# Mutating a nanobody against ribosomal silencing factor RsfS

The target, RsfS from Membranihabitans: MQAKLREKVEYQREELNNFIVDSLQDSKAKDIVKFDLRNLQTPPTDFFIICEADSVTHVKAIAEHVEKDLKVDFHLLPANTDGKNNATWIALDYFTTIVHVFLRETREFYNLEGLWRDAAITEYDNE

The starting nanobody: QVQLVESGGGSVQAGGSLRLSCAASGKISDDDTLGWFRQAPGKEREGVAALLKRTGKTYYADSVKGRFTVSLDNAKNTVYLQMNSLKPEDTALYYCAALESYARFLQGGGDSGYWGQGTQVTVSA

In silico complex, binder last:
Amino acid sequence: MQAKLREKVEYQREELNNFIVDSLQDSKAKDIVKFDLRNLQTPPTDFFIICEADSVTHVKAIAEHVEKDLKVDFHLLPANTDGKNNATWIALDYFTTIVHVFLRETREFYNLEGLWRDAAITEYDNE
Amino acid sequence: QVQLVESGGGSVQAGGSLRLSCAASGKISDDDTLGWFRQAPGKEREGVAALLKRTGKTYYADSVKGRFTVSLDNAKNTVYLQMNSLKPEDTALYYCAALESYARFLQGGGDSGYWGQGTQVTVSA
Repeated sequence: MQAKLREKVEYQREELNNFIVDSLQDSKAKDIVKFDLRNLQTPPTDFFIICEADSVTHVKAIAEHVEKDLKVDFHLLPANTDGKNNATWIALDYFTTIVHVFLRETREFYNLEGLWRDAAITEYDNE
Repeated sequence: QVQLVESGGGSVQAGGSLRLSCAASGKISDDDTLGWFRQAPGKEREGVAALLKRTGKTYYADSVKGRFTVSLDNAKNTVYLQMNSLKPEDTALYYCAALESYARFLQGGGDSGYWGQGTQVTVSA
């Protein structure tokens, strides 16, 4: 890939991530955190965006809201989704970014933040 | 088919205000992004402000945030750009567009969508 084209793609990654965070805030997700994994050795993807909710109903609603916003406004569908039926932890895989929507206690149990503590972290305000 | 007609451009001194209007003839899709772009001589066209019709969400370039406001009057089928605290750097030809998505706006609008003919804004020191 040409260096000029790669610069455009990286610019779009940041704009995509900002849009995802805005969509999560609109759906009242709590404690939104972005992990930049790009400087780690063999990262699974470029970014995680992690958030939580107090009920599985709300977890589902957040995930559906994000999917609709990205489908309509970015023409972007996830490559893979996981966890929708139980909804204690839903993962939406958007290639460069994986969105993790957790029930609060499930987030505490799996502690992805601890596992990936060497990532560059950005915390976002609750709405 | 949608036609877009801009108006409200003109000359103003720095610190002044202008309100641009973009009247649409025809139905704009609820999934469309309504955008304002500008292009100064010798520069690339840049997105200035976007309004997502489905959600009402608005987005702004960093250079205009806090000074410009985009809005939509659904009854008049008209998009507005209120420009306050204008600077000479805001001098450009301003276009409105109805685009397929917000992603298209972020890419500079591309070759698709519906575009107006532009209205000139000139800000003197």

The site is a largely helical surface where target F19, V72 and F74 lie among the acidic D22, D26, D69 and D73, with H75 in an adjoining loop. Residues are numbered sequentially along each chain, without an antibody numbering scheme.

All structures and binding outcomes here are computed predictions, and none has been measured. Each candidate mutates the incumbent, the best nanobody so far.

## D31E and Y59G

D31 in CDR1 rests against target V72. Y59 in CDR2 lies on target F19 and hydrogen-bonds to D22. True or false: D31E with Y59G weakens predicted binding.

True, it becomes far weaker, and no reliable bound arrangement emerges. Glycine removes both ring and hydroxyl, a plausible cause, though the longer acid at 31 may contribute.

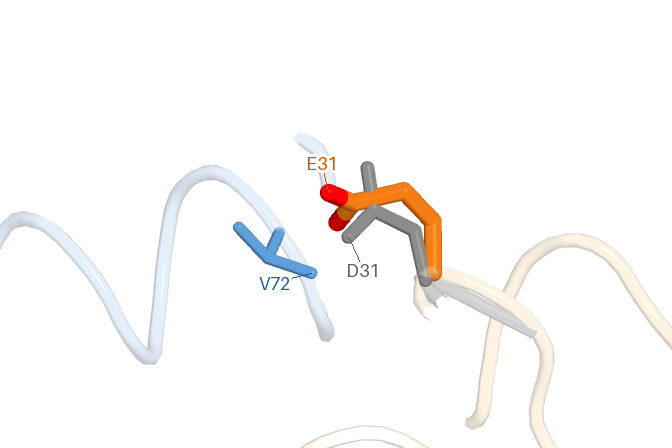
D31E near target V72, overlaid on the incumbent's pose, with the old side chain gray, the new one orange and target residues blue. The close-ups each come from a single predicted structure, whose polar contacts are dashed; the text goes by what most predictions agree on, which may be fewer bonds.

## R54E and Y102E

R54 in CDR2 forms salt bridges with target D69 and D73 and touches V72, close to the like-charged K68. Y102 in CDR3 contacts target F19, D73 and F74, with a backbone hydrogen bond to D73. Is the R54E/Y102E candidate predicted to be tighter or looser than the incumbent?

Much looser, with no dependable pose. Both new carboxylates would face an acidic patch, and an aromatic contact disappears too.

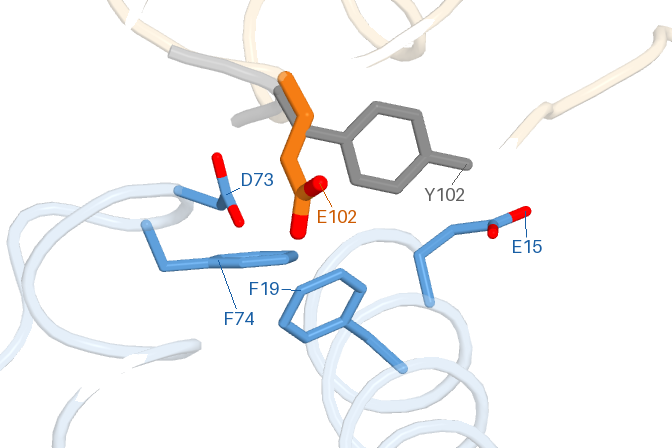
Y102E overlaid on the incumbent's pose, beside target F19, D73 and F74.

## D31Q, L34M and E100Y

In CDR1, D31 touches target V72, while L34 has no steady target contact. E100 in CDR3 leans on target H75 and makes a backbone hydrogen bond with it. What would you expect from D31Q, L34M and E100Y together?

Expect much weaker binding, probably. The candidate's placement is uncertain. Tyrosine might crowd target H75, or methionine might disturb the nanobody's core.

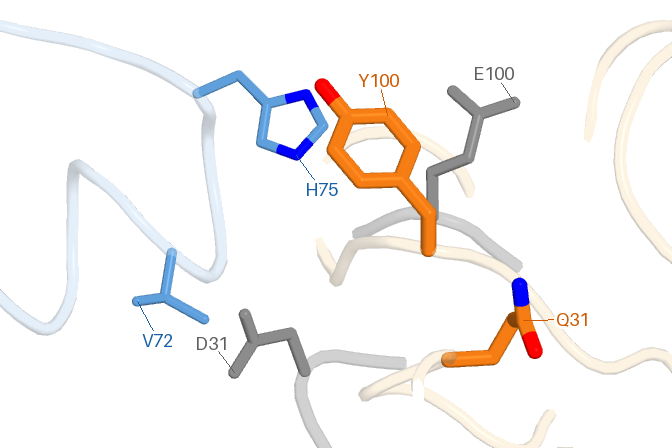
E100Y and D31Q overlaid on the incumbent's pose, with target V72 and H75.

## Y59R and Y102H

Both tyrosines touch target F19. Y59 also bonds to target D22, and Y102 meets target D73 and F74. If Y59R and Y102H were the only differences, would predicted binding stay the same?

No, it would fall sharply, leaving no trustworthy pose. Arginine might suit the nearby acids, but replacing both rings with more polar groups probably leaves target F19 poorly covered.

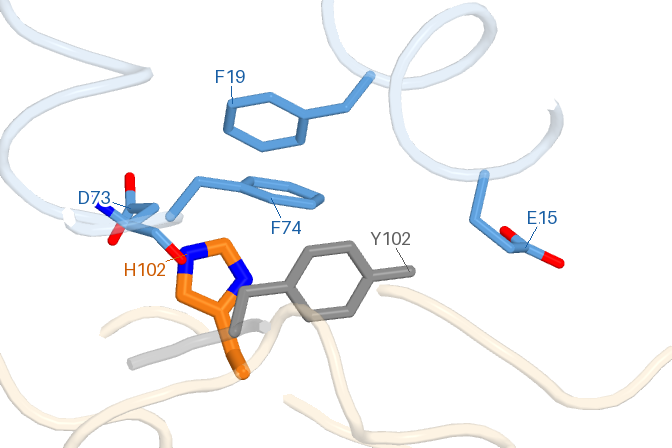
Y102H overlaid on the incumbent's pose, near target F19, D73 and F74.

## T55I, K57R and F105W

K57 in CDR2 forms salt bridges with target D22 and D26. Neither T55 in CDR2 nor F105 in CDR3 steadily contacts the target. True or false: T55I, K57R and F105W together weaken predicted binding.

False, it strengthens, and this candidate becomes the incumbent. R57 lies against target D22 and bridges D26 and D69. I55 grazes target D69 and D73, W105 makes no lasting contact, and E100 loses its backbone bond to target H75. Arginine's broad charged group may span the acids better, although no mutation is isolated.

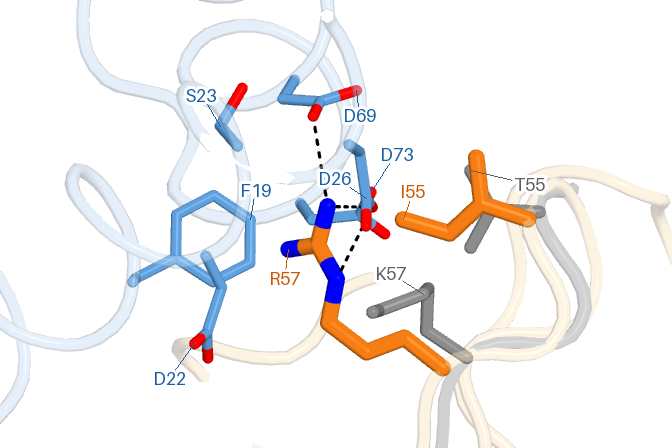
K57R and T55I near target D22, D26, D69 and D73.

## D31E and S101G

D31 still touches target V72, and S101 in CDR3 sits against target D73 and H75. Relative to the incumbent, is D31E with S101G a tighter or looser binder in the model?

Far looser, and it cannot be placed with confidence. Glycine may make CDR3 too flexible. D31E has now appeared in two losing candidates, but never alone.

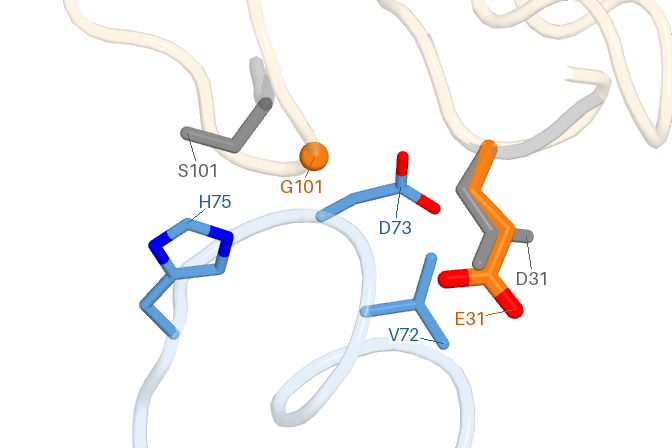
D31E and S101G overlaid on the incumbent's pose, with target V72, D73 and H75.

## R54P and R57G

R54 pairs with target D69 and D73 and touches K68 and V72. R57 touches target D22 and pairs with D26 and D69. What would you expect from R54P with R57G?

Expect binding to be far weaker, with no convincing pose. Neither replacement can form salt bridges, so CDR2 probably loses its hold on the acids. Proline may also distort the loop.

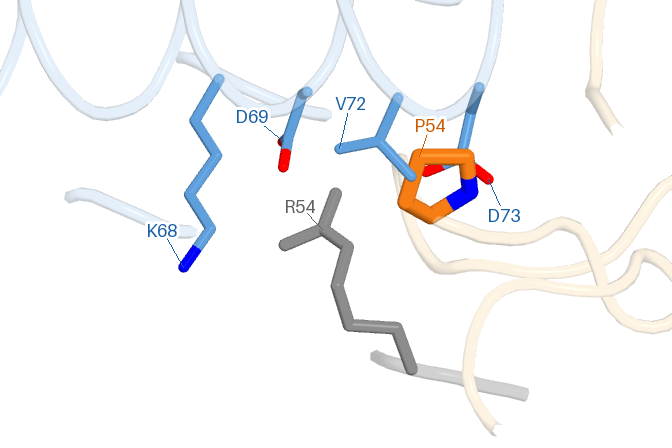
R54P overlaid on the incumbent's pose, near target K68, D69, V72 and D73.

## L52R and Y102F

L52 in CDR2 touches target F19 and D73. Y102 contacts both, plus target F74. If L52R and Y102F were the only changes, would predicted binding remain the same?

No, it would increase, and both mutations are carried forward. R52 keeps leucine's contacts and adds salt bridges to target D69 and D73. F102 retains the ring's contacts and a backbone bond to D73. Nearby, R57 trades its bridge to target D69 for one to D22, and S101 gains a hydrogen bond to target H75. R54 slips off target V72, and Y59 largely leaves target F19.

Arginine plausibly suits position 52 because its stem covers a hydrophobic ring while its tip reaches acids, though F102 may share the credit.

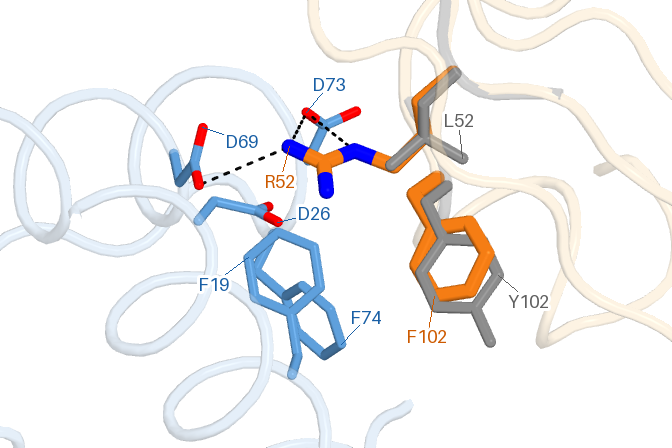
Y102F and L52R near target F19, D69, D73 and F74, with the previous binder overlaid on the new pose.

## R57L and D111Q

R57 now bridges target D22 and D26, while D111 in CDR3 has no steady partner on the target. True or false: R57L with D111Q weakens predicted binding.

True, and by a wide margin, with no reliable pose. Leucine cannot pair with either acid, the likeliest explanation, although D111Q could affect the loop's shape.

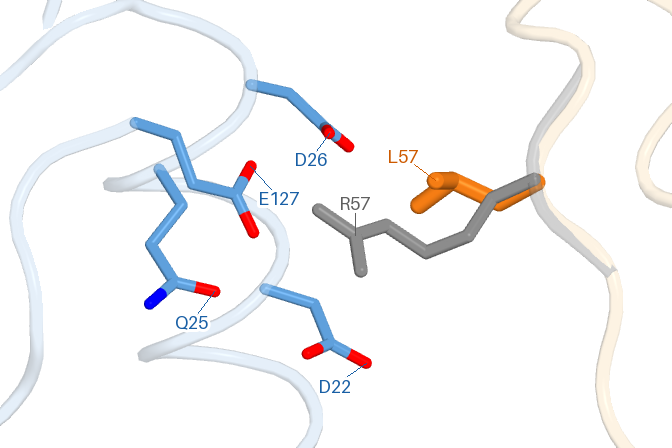
R57L overlaid on the incumbent's pose, near target D22, D26 and E127.

## R57G, S101N and L106M

R57 holds target D22 and D26, and S101 touches target D73 and bonds to H75. L106 in CDR3 nestles against target E15 and F74. Is R57G/S101N/L106M predicted to bind more tightly or more loosely than the incumbent?

Far more loosely, and its position is unresolved. Every candidate lacking a positive charge at 57 has fared badly, suggesting that the charge matters, though other mutations always accompany its loss.

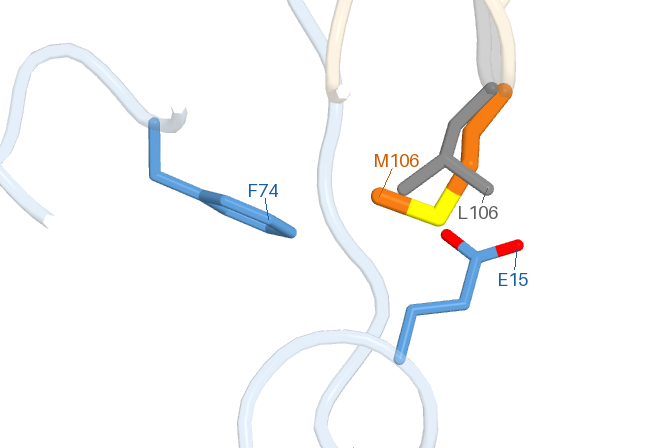
L106M overlaid on the incumbent's pose, beside target E15 and F74.

## L106M and G113D

L106 contacts target E15 and F74, whereas G113 in CDR3 makes no steady target contact. What would you expect from L106M with G113D?

Expect a large loss of binding, most likely. No credible pose emerges even with R57 present. Methionine may fit less snugly than leucine, or the loop may need glycine's flexibility at 113.

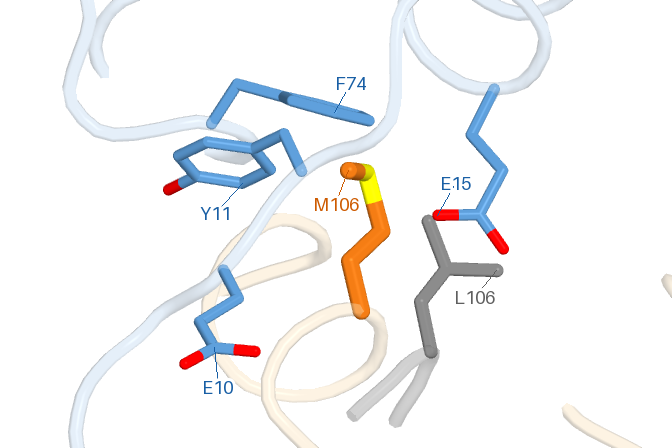
L106M overlaid on the incumbent's pose, with target E10, Y11, E15 and F74.

## F102L and R104G

F102 sits against target F19, D73 and F74, and R104 in CDR3 touches target V9. If F102L and R104G were the only differences, would predicted binding hold steady?

No, it would drop steeply, with no settled pose. Leucine may be too small to fill the space by the target's two phenylalanines, while glycine gives up the V9 contact.

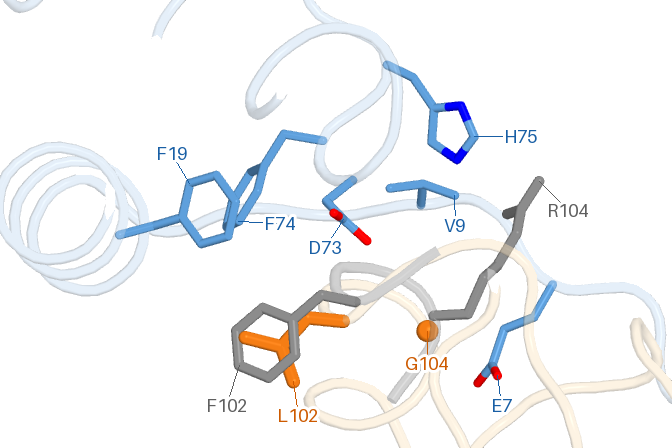
F102L and R104G overlaid on the incumbent's pose, near target V9, F19, D73 and F74.

## E100K and G113I

E100 rests on target H75, and G113 has no regular contact. True or false: E100K with G113I weakens predicted binding.

True, it becomes much weaker. K100 no longer rests on target H75 and only brushes V72, while I113 finds no steady partner. The lost contact or a strained loop could be responsible. Adding positive charge is evidently no guarantee of improvement.

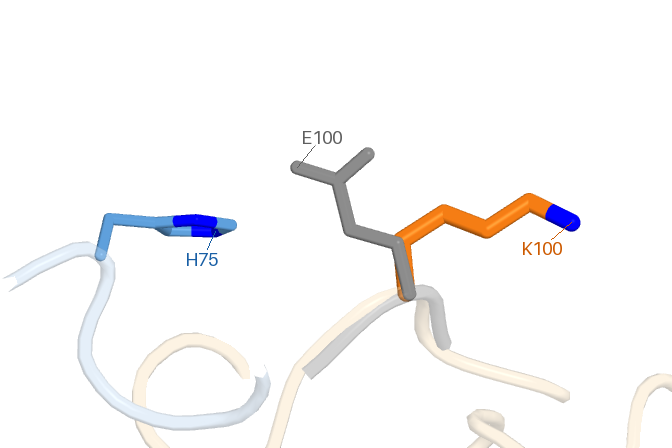
E100K beside target H75.

## T33D and Y59F

T33 in CDR1 lightly touches target D73, and Y59 now only skims target F19 and D22. Is T33D with Y59F predicted to be tighter or looser than the incumbent?

Far looser, without a dependable pose. D33 would bring a negative charge near target D73, and F59 lacks a hydroxyl to offer target D22. Either could matter.

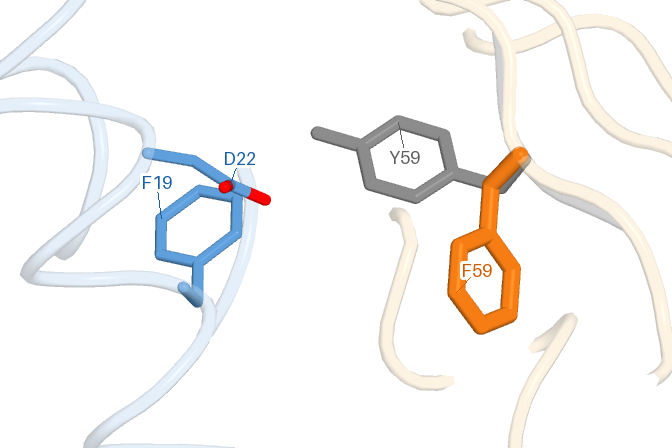
Y59F overlaid on the incumbent's pose, near target F19 and D22.

## Q107N and G110R

In CDR3, Q107 touches target V9 and hydrogen-bonds to the backbone of E10, while G110 has no steady target contact. What would you expect from Q107N with G110R?

Expect stronger binding, probably, making this the incumbent. N107 only grazes target V9 and E10, R110 makes no lasting contact, and Y59 regains its hydrogen bond to target D22. The mutated residues' own contacts do not explain the gain.

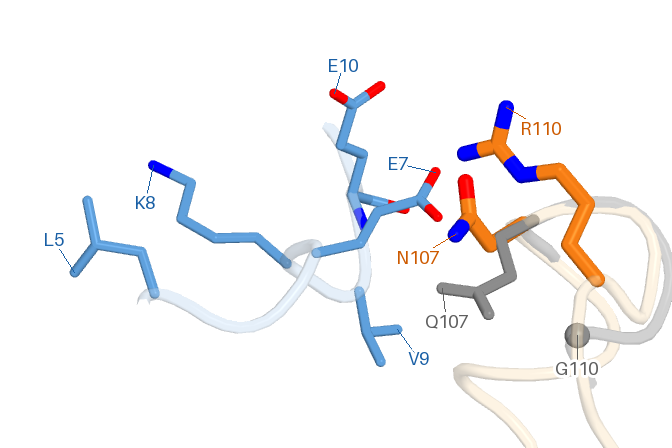
Q107N and G110R, with target V9, E10 and neighboring residues.

## The resulting nanobody

The best design overall: QVQLVESGGGSVQAGGSLRLSCAASGKISDDDTLGWFRQAPGKEREGVAALRKRIGRTYYADSVKGRFTVSLDNAKNTVYLQMNSLKPEDTALYYCAALESFARWLNGGRDSGYWGQGTQVTVSA

It carries L52R, T55I, K57R, Y102F, F105W, Q107N and G110R. Its interface is confidently modelled, and its predicted binding is far stronger than the starting nanobody's.

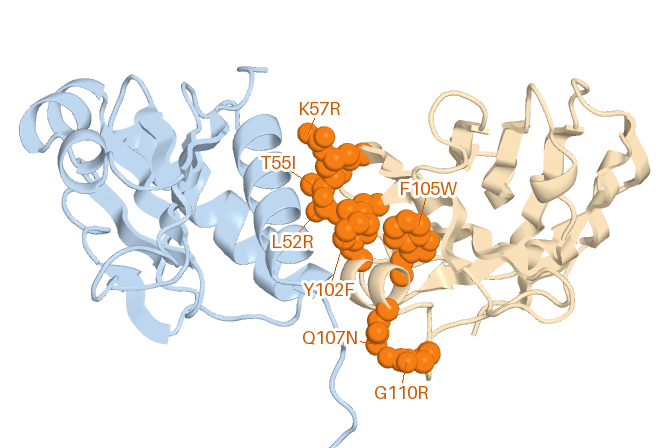
The final complex, with the target pale blue, the binder pale orange and side chains that differ from the start as orange spheres.

## What the target wants from a binder

The predictions favor long, positive side chains in CDR2. Binder R52 and R54 pair with target D69 and D73, while binder R57 reaches target D22, D26 and E127. Binder Y59 adds a hydrogen bond to target D22.

In CDR3, they favor phenylalanine or tyrosine at 102 against target F19 and F74, with binder A103 and L106 also covering F74. The backbone at 102 and 103 bonds to target D73. Around the edges, binder D31 meets target V72, binder E100 and S101 meet target H75, and binder R104 meets target V9.

The predictions argue against placing new acids near target D69 and D73, removing the charge at 54 or 57, shrinking the ring at 102, or turning contact residues into glycine. Candidates altering binder D31, Y59, E100, S101, L106 or G113 also fare poorly. Because mutations always come in groups, each single-position preference remains an inference.